The target is a DUF5640 domain-containing protein from Paenibacillaceae, possibly a single domain of it, and the binder is a 113-residue nanobody.

Target sequence: MSKLRALFMFIGILFAISGCTQKNEDLIIGNWVGDQASQKFGVIEELSQYNYLEITNTEVIIKNFVYLMQDNKMVMEFSDGEKQMKYELINKNHITINNKRYTIDLKKNEMTIKNENVELHYKKEGK

Starting nanobody: EVQLVESGGGVVQPGGSLRLSCVASRILIEYVWMAWYRQTPGNQRDWLATINPLGEANYADSVKGRFTVSRDNAKNTVYLQMNSLRPEDTALYYCRDMNLDYWGQGTLVTVSS

Predicted complex (target, then binder):
Amino acid sequence: MSKLRALFMFIGILFAISGCTQKNEDLIIGNWVGDQASQKFGVIEELSQYNYLEITNTEVIIKNFVYLMQDNKMVMEFSDGEKQMKYELINKNHITINNKRYTIDLKKNEMTIKNENVELHYKKEGK
Amino acid sequence: EVQLVESGGGVVQPGGSLRLSCVASRILIEYVWMAWYRQTPGNQRDWLATINPLGEANYADSVKGRFTVSRDNAKNTVYLQMNSLRPEDTALYYCRDMNLDYWGQGTLVTVSS
């Protein structure tokens, strides 16, 4: 009786935590374009030097791009180099990226990542 | 191809003023961080100022209050207004796109009597 009750409570807690974590993991995955002036140079937070994020299940790929005019169209030109950072969603409001802690406000198509030095705004690219 | 072309350098007396221009081709400066640097022979390039996509500027302490960075998105041009010039401001001045590290060839400023 008591062992079975403890198991059900244990399973219920895991299911609730897993449900919340899975939703946030679904929302964060994709390509994110930094808002204008979202970058910041000359600070310790390396993340802020980049204006484009590709986020997968396990890592963030950081890139830089500029807009070029090509054949009357605005196109993105990316730098040659890429850098990978590990990340972990701690809860709905906190994330670590490259062993640095941030608060995160994650919505369907918008994301804000901030700490005492930076406030980085992103919009999800595309579909 | 992307080009950054500085102009407006020249010879000026101490206390004088110059306005430098950096005209960009193909790259849309509206969306990038642009910066001004200067270099004297045998030294690294020194950062002077940045301007971000929203028009917000930051300055090195050595030029704060004397230099002003601005831009004109319609002309795809960044400016550096230099006032109260001193002999130690004599240098080759460069503009830079900080996102992909495009650099101009530089424009020479000489401050001497």
């Amino acid at each position: 009786m008591s062992k079975l009750r403890a198991l059900f409570m244990f399973i219920g807690i895991l299911f609730a935590i897993s449900g919340c974590t899975q939703k946030n993991e679904d929302l964060i995955i994709g390509n994110w374009v930094g808002d204008q002036a979202s970058q910041k140079f000359g600070v310790i937070e390396e993340l802020s030097q980049y204006n484009y994020l590709e986020i997968t299940n396990t890592e963030v790929i950081i890139k830089n791009f500029v807009y070029l005019m090509q054949d009357n169209k605005m196109v993105m030109e990316f730098s040659d180099g890429e850098k990978q950072m590990k990340y972990e969603l701690i809860n709905k409001n906190h994330i670590t990226i490259n062993n640095k802690r941030y608060t995160i406000d994650l919505k369907k198509n918008e994301m804000t990542i901030k700490n005492e030095n930076v406030e980085l705004h992103y919009k999800k690219e595309g579909k | 191809e992307v080009q950054l072309v500085e102009s407006g350098g020249g010879v000026v007396q101490p206390g004088g003023s110059l306005r430098l221009s950096c005209v960009a081709s193909r790259i849309l400066i509206e969306y990038v961080w642009m910066a001004w640097y200067r270099q004297t022979p045998g030294n690294q390039r020194d950062w002077l100022a940045t301007i971000n996509p929203l028009g917000e500027a930051n300055y090195a302490d050595s030029v704060k209050g004397r230099f002003t960075v601005s831009r004109d998105n319609a002309k795809n041009t960044v400016y550096l207004q230099m006032n109260s010039l001193r002999p130690e401001d004599t240098a080759l001045y460069y503009c830079r796109d900080m996102n992909l590290d495009y650099w101009g060839q530089g424009t020479l400023v000489t401050v001497s009597s």

Residues are numbered sequentially along each chain, not by an antibody scheme. Every structure here, and every gain, loss or tie in affinity, is a computational estimate rather than a measurement.

The nanobody's CDR1 lies along a target strand. Its Arg26 and Leu28 form backbone hydrogen bonds with target Met69 and Tyr67, while its Ile27, Leu28, Tyr31 and Val32 cover target Val66 through Met69 and Met74. Binder Trp33 rests against target loop residues Gln39 and Phe41. In CDR2, Pro53 and Leu54 meet the target helix carrying Gln36 and Ala37. In CDR3, Met98 touches target Phe41, Asn99 and Tyr102 hydrogen-bond to target Gln39 and Glu77 respectively, and Leu100 sits among target Asn64–Val66 and Glu77–Ser79. This design is the first parent sequence, and all replacements are in the binder.

## Mutant 1: Leu54→Asn

Replacing CDR2 Leu54 with Asn leaves predicted affinity essentially unchanged. Both side chains rest against target Ala37, so this small contact does not seem to require a hydrophobic residue. The parent sequence stays.

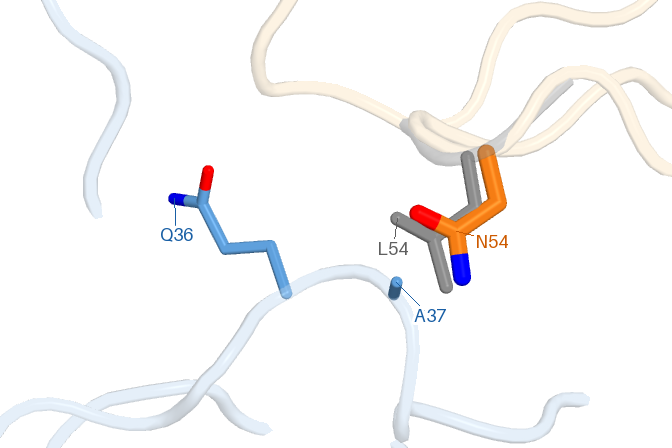
Leu54→Asn beside target Gln36 and Ala37, with the old side chain gray, the new one orange and target residues blue. The close-ups each come from a single predicted structure, whose polar contacts are dashed; only those that persist from model to model count as bonds in the text.

## Mutant 2: Leu28→Ala, Pro53→Trp, Tyr102→Gly

Together, Leu28→Ala, Pro53→Trp and Tyr102→Gly are computed to be strongly unfavorable, and no reliable binding arrangement emerges. Ala would remove most of the CDR1 side chain covering target Tyr67, Met69 and Met74. Trp adds bulk against the target helix, and Gly cannot supply the hydroxyl that bonds to target Glu77. Any of these could contribute, and none is kept.

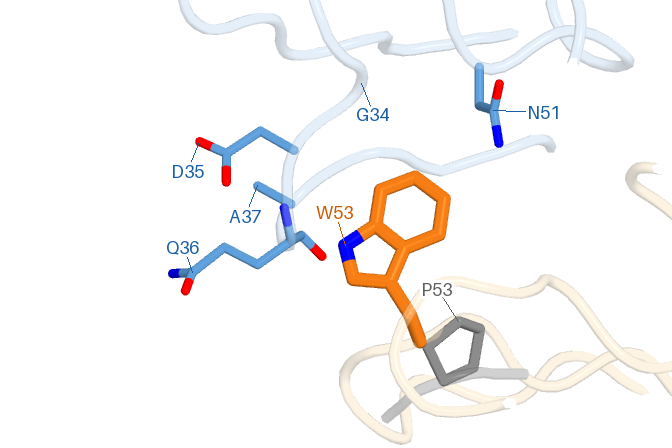
Pro53→Trp with target Gly34, Asp35, Gln36, Ala37 and Asn51.

## Mutant 3: Leu100→Met

Leu100→Met in CDR3 is computed to be neutral. Met loses contact with target Asn64 but keeps Phe65, Val66 and Glu77–Ser79. A flexible nonpolar chain of similar volume apparently fills the site about as well. Leu remains.

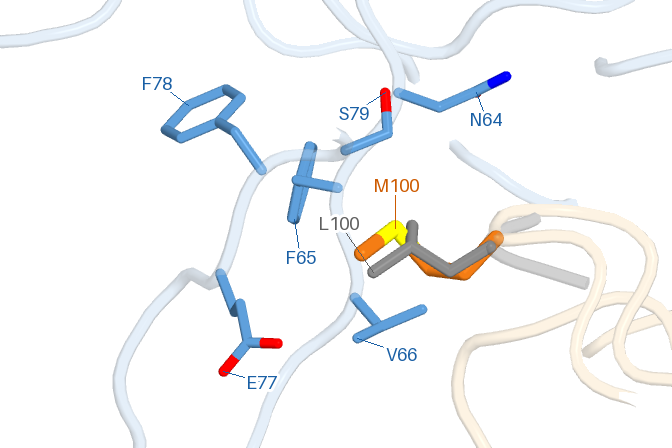
Leu100→Met among target Asn64–Val66 and Glu77–Ser79.

## Mutant 4: Val32→Pro

With Val32→Pro in CDR1, predicted affinity increases. Val lies against target Val66, whereas Pro only grazes target Gln36. Meanwhile, binder Asn99 gains a hydrogen bond to target Asn64. The benefit may be indirect, with proline's restricted backbone settling the loop in a way that helps CDR3 seat. This mutant becomes the parent sequence.

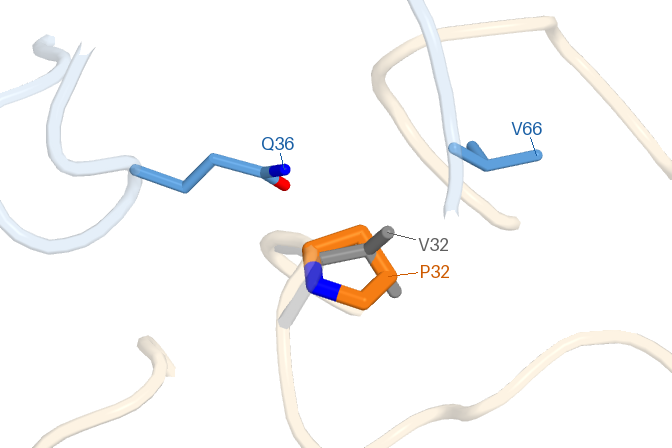
Val32→Pro with target Gln36 and Val66.

## Mutant 5: Asn99→Gln

Lengthening CDR3 Asn99 to Gln makes little difference to predicted affinity. The amide still hydrogen-bonds to target Gln39 and Asn64, and the longer chain adds packing against target Asn51, Asn64 and Val66. Its greater flexibility may offset that gain. The parent sequence keeps Asn.

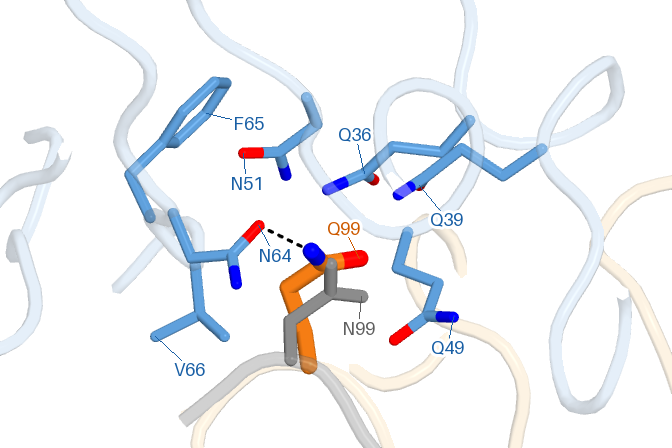
Asn99→Gln amid target Gln36, Gln39, Gln49, Asn51 and Asn64–Val66.

## Mutant 6: Leu100→Thr

Predicted affinity decreases sharply with Leu100→Thr, and the complex cannot be modelled with confidence. Thr is shorter and more polar than Leu or Met, so it probably fails to fill the space between target Phe65, Val66 and Phe78. It is discarded.

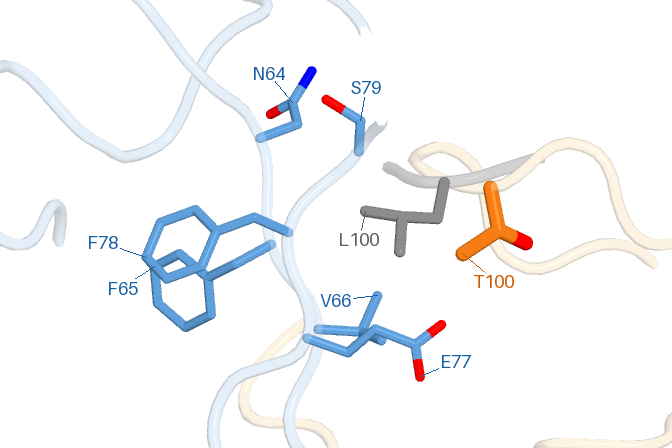
Leu100→Thr laid onto the earlier design's pose, with target Asn64–Val66 and Glu77–Ser79.

## Mutant 7: Pro53→Phe

Pro53→Phe in CDR2 is computed to be highly unfavorable. Pro fits against target Gln36 and Ala37, while Phe merely brushes Gln36. Binder Leu54 loses target Ala37, and binder Asn99 and Leu100 lose their contacts with target Asn64. New contacts from binder Tyr31 to target Gln36 and binder Asn99 to target Val66 do not compensate. The large ring, or the loss of proline's rigidity, seems to disturb the fit well beyond CDR2. Pro stays.

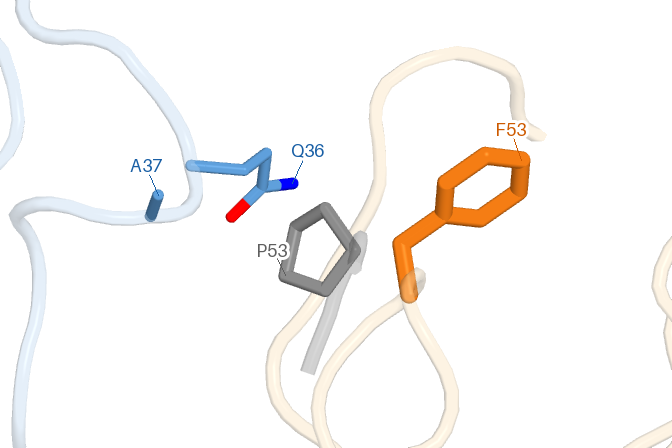
Pro53→Phe next to target Gln36 and Ala37.

## Mutant 8: Asn52→Asp

Changing CDR2 Asn52 to Asp causes a large decrease in predicted affinity. Asn only skims target Ala37, and Asp has no consistent target contact, so the contacts hardly explain the size of the effect. The new negative charge or a change in loop shape could be responsible. The parent sequence is retained.

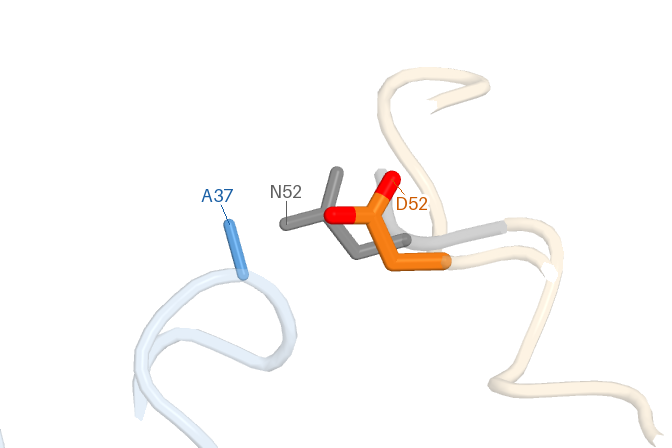
Asn52→Asp near target Ala37.

## Mutant 9: Asp97→Tyr

Asp97→Tyr in CDR3 is computed to be very unfavorable, leaving no trustworthy model of the complex. Asp makes only marginal contact with target Val66. An aromatic ring may be too bulky here, or the loop may depend on the acidic group. Tyr is not adopted.

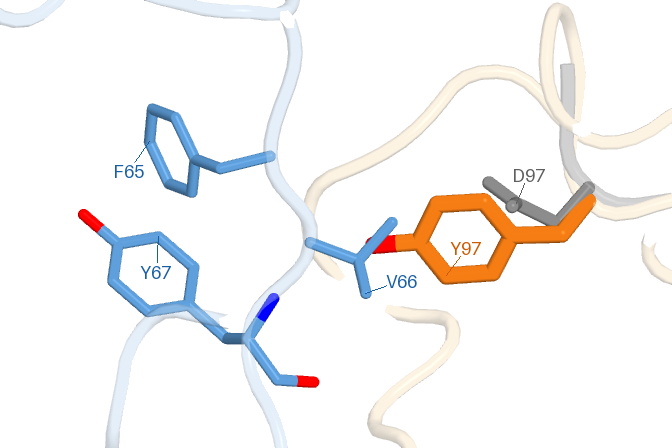
Asp97→Tyr laid onto the earlier design's pose, with target Phe65, Val66 and Tyr67.

## Mutant 10: Asn99→Ser

With Asn99→Ser, predicted affinity decreases steeply, and the nanobody's placement becomes uncertain. Asn and Gln both bridge target Gln39 and Asn64 with an amide, and serine's short hydroxyl probably cannot span that gap. Asn stays.

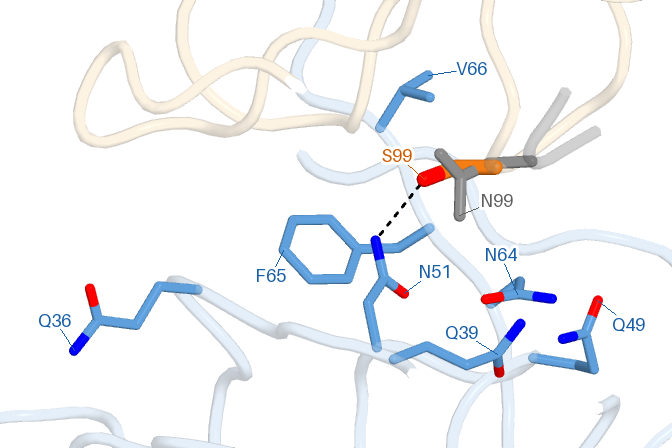
Asn99→Ser with target Gln36, Gln39, Gln49, Asn51 and Asn64–Val66.

## Mutant 11: Asn99→Ser, Leu100→Asn, Tyr102→Phe

The CDR3 combination of Asn99→Ser, Leu100→Asn and Tyr102→Phe is computed to be severely unfavorable, with no dependable bound structure. Asn100 would put a polar group among nonpolar target side chains, and Phe102 lacks the hydroxyl for target Glu77. Ser99 alone already gives a comparable result, however, so the effects of the other two remain unknown. All three are dropped.

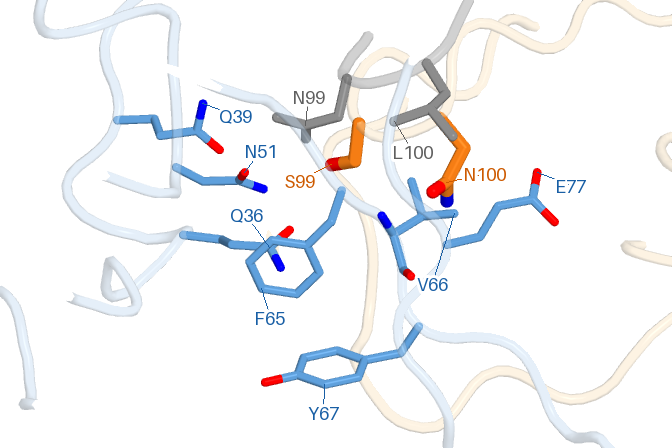
Leu100→Asn and Asn99→Ser laid onto the earlier design's pose, with target Gln36, Gln39, Asn51, Phe65–Tyr67 and Glu77.

## Mutant 12: Leu54→Asn

Leu54→Asn, now made alongside Pro32, is computed to be favorable. Leu rests on target Ala37 and Asn scarcely reaches it, so added contact is not the explanation. A polar residue may suit this peripheral spot, although the same replacement was neutral with Val32, suggesting that context matters. The parent sequence now carries Pro32 and Asn54.

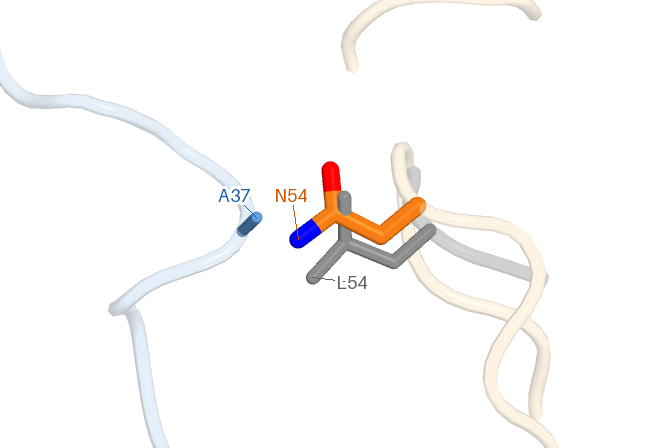
Leu54→Asn beside target Ala37.

## Mutant 13: Leu100→Met

On this parent sequence, Leu100→Met leaves predicted affinity about level. Met keeps target Val66 and Ser79 but loses Asn64, Phe65 and Glu77. Binder Tyr102 also loses its hydrogen bond to target Glu77, while binder Arg26 gains packing against target Leu68. These shifts may roughly cancel, and Leu is retained.

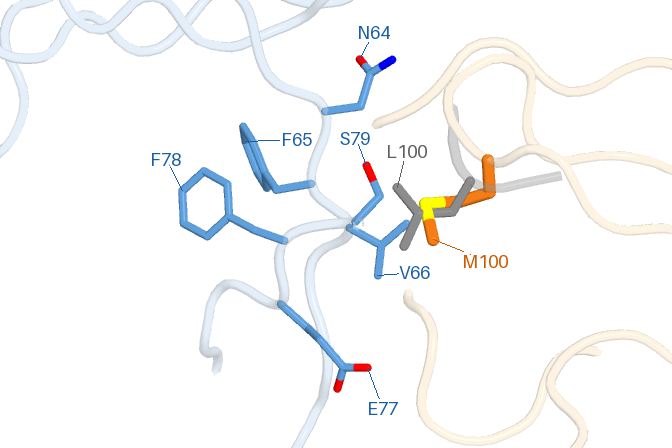
Leu100→Met with target Asn64–Val66 and Glu77–Ser79.

## Mutant 14: Leu28→Ile, Asp97→Glu, Leu100→Met

Predicted affinity increases when Leu28→Ile, Asp97→Glu and Leu100→Met are combined. Ile28 preserves the backbone bond to target Tyr67 and the packing on Tyr67 and Met74, trading target Met69 for Leu68. Glu97 keeps the negative charge and reaches far enough to lie against target Val66. Met100 holds all of Leu's contacts and adds target Phe78. Elsewhere, binder Asn99 gains a backbone hydrogen bond to target Asn64, and binder Ile27 leaves target Val66.

CDR3 appears to sit more snugly, but no single replacement can take the credit, and Met100 alone was neutral. All three enter the parent sequence.

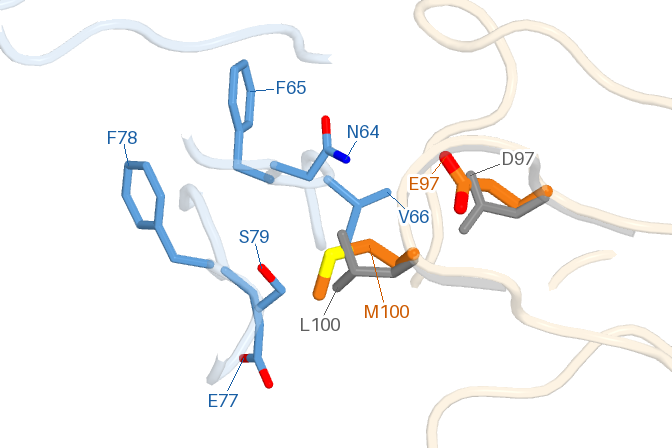
Leu100→Met and Asp97→Glu with target Asn64–Val66 and Glu77–Ser79.

## Mutant 15: Tyr31→Leu

Tyr31→Leu in CDR1 is computed to be unfavorable. The ring covers target Tyr67 and Met74, whereas Leu finds no lasting contact. The backbone pairing also slips: binder Ile27 takes over from Arg26 in bonding to target Met69 and leaves target Leu68, while binder Ile29 bonds to and packs against target Tyr67. The aromatic ring may help hold CDR1 in register, and Tyr is kept.

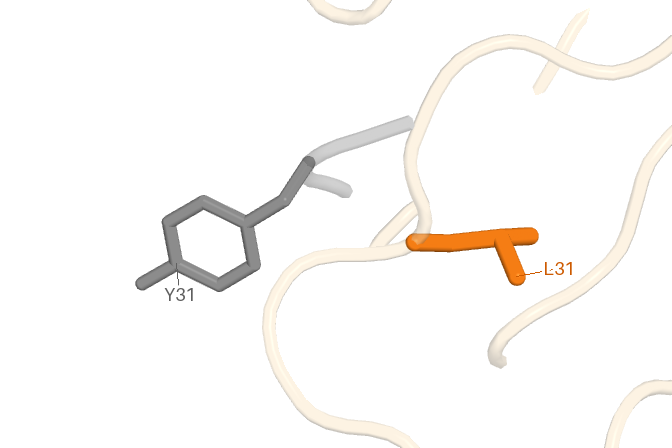
Tyr31→Leu with the old binder laid onto the new pose, where no target residue is close enough to be drawn.

## Mutant 16: Arg26→Gln

Arg26→Gln in CDR1 brings a large decrease in predicted affinity. Arg lies along target Leu68 and hydrogen-bonds to the Met69 backbone and to Gln70, while Gln only grazes Leu68 and Gln70. The nanobody shifts, its Ile27 losing target Leu68 and its Ile28 losing both the backbone bond and the packing with target Tyr67. Arginine's length and hydrogen-bond donors likely secure this end of the strand pairing. The parent sequence stands.

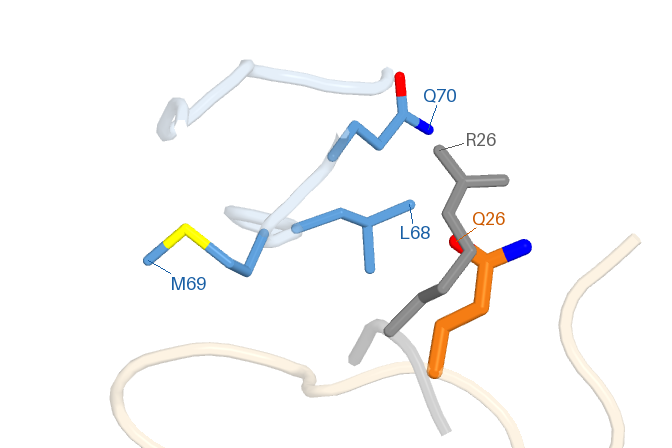
Arg26→Gln beside target Leu68, Met69 and Gln70.

## The best design overall

Mutant 14 ranks highest, carrying Leu28→Ile, Val32→Pro, Leu54→Asn, Asp97→Glu and Leu100→Met. Its predicted affinity is far above that of the starting design, and its interface is modelled with confidence.

Final nanobody: EVQLVESGGGVVQPGGSLRLSCVASRIIIEYPWMAWYRQTPGNQRDWLATINPNGEANYADSVKGRFTVSRDNAKNTVYLQMNSLRPEDTALYYCREMNMDYWGQGTLVTVSS

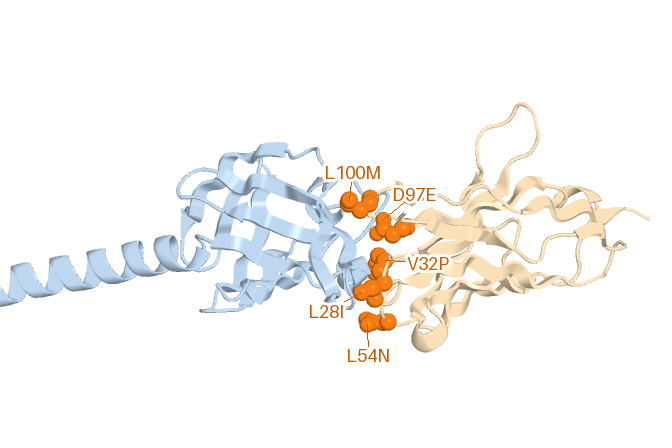
The whole final complex, with the target pale blue, the binder pale orange and side chains that differ from the start as orange spheres.

## What this target wants

The predictions favor a CDR1 that pairs backbone to backbone with target Tyr67 and Met69. That pairing goes with a long hydrogen-bond donor, Arg, at binder position 26, aliphatic side chains at 27 and 28, and Tyr at 31 over target Tyr67 and Met74. Binder Trp33 and Met98 cover target Phe41, though neither was varied.

In CDR3, the predictions favor an amide at 99, Asn or Gln, bridging target Gln39 and Asn64. Position 100 suits Leu or Met against target Phe65, Val66 and Phe78, and 97 accommodates Asp or Glu beside target Val66. Near the target helix, the preferred binder residues are compact: Pro32, Asn52, Pro53 and, with Pro32 present, Asn54.

The models argue against aromatic bulk at binder positions 53 and 97, Asp at 52, short polar side chains such as Ser at 99 or Thr at 100, and giving up Arg26 for Gln or Tyr31 for Leu.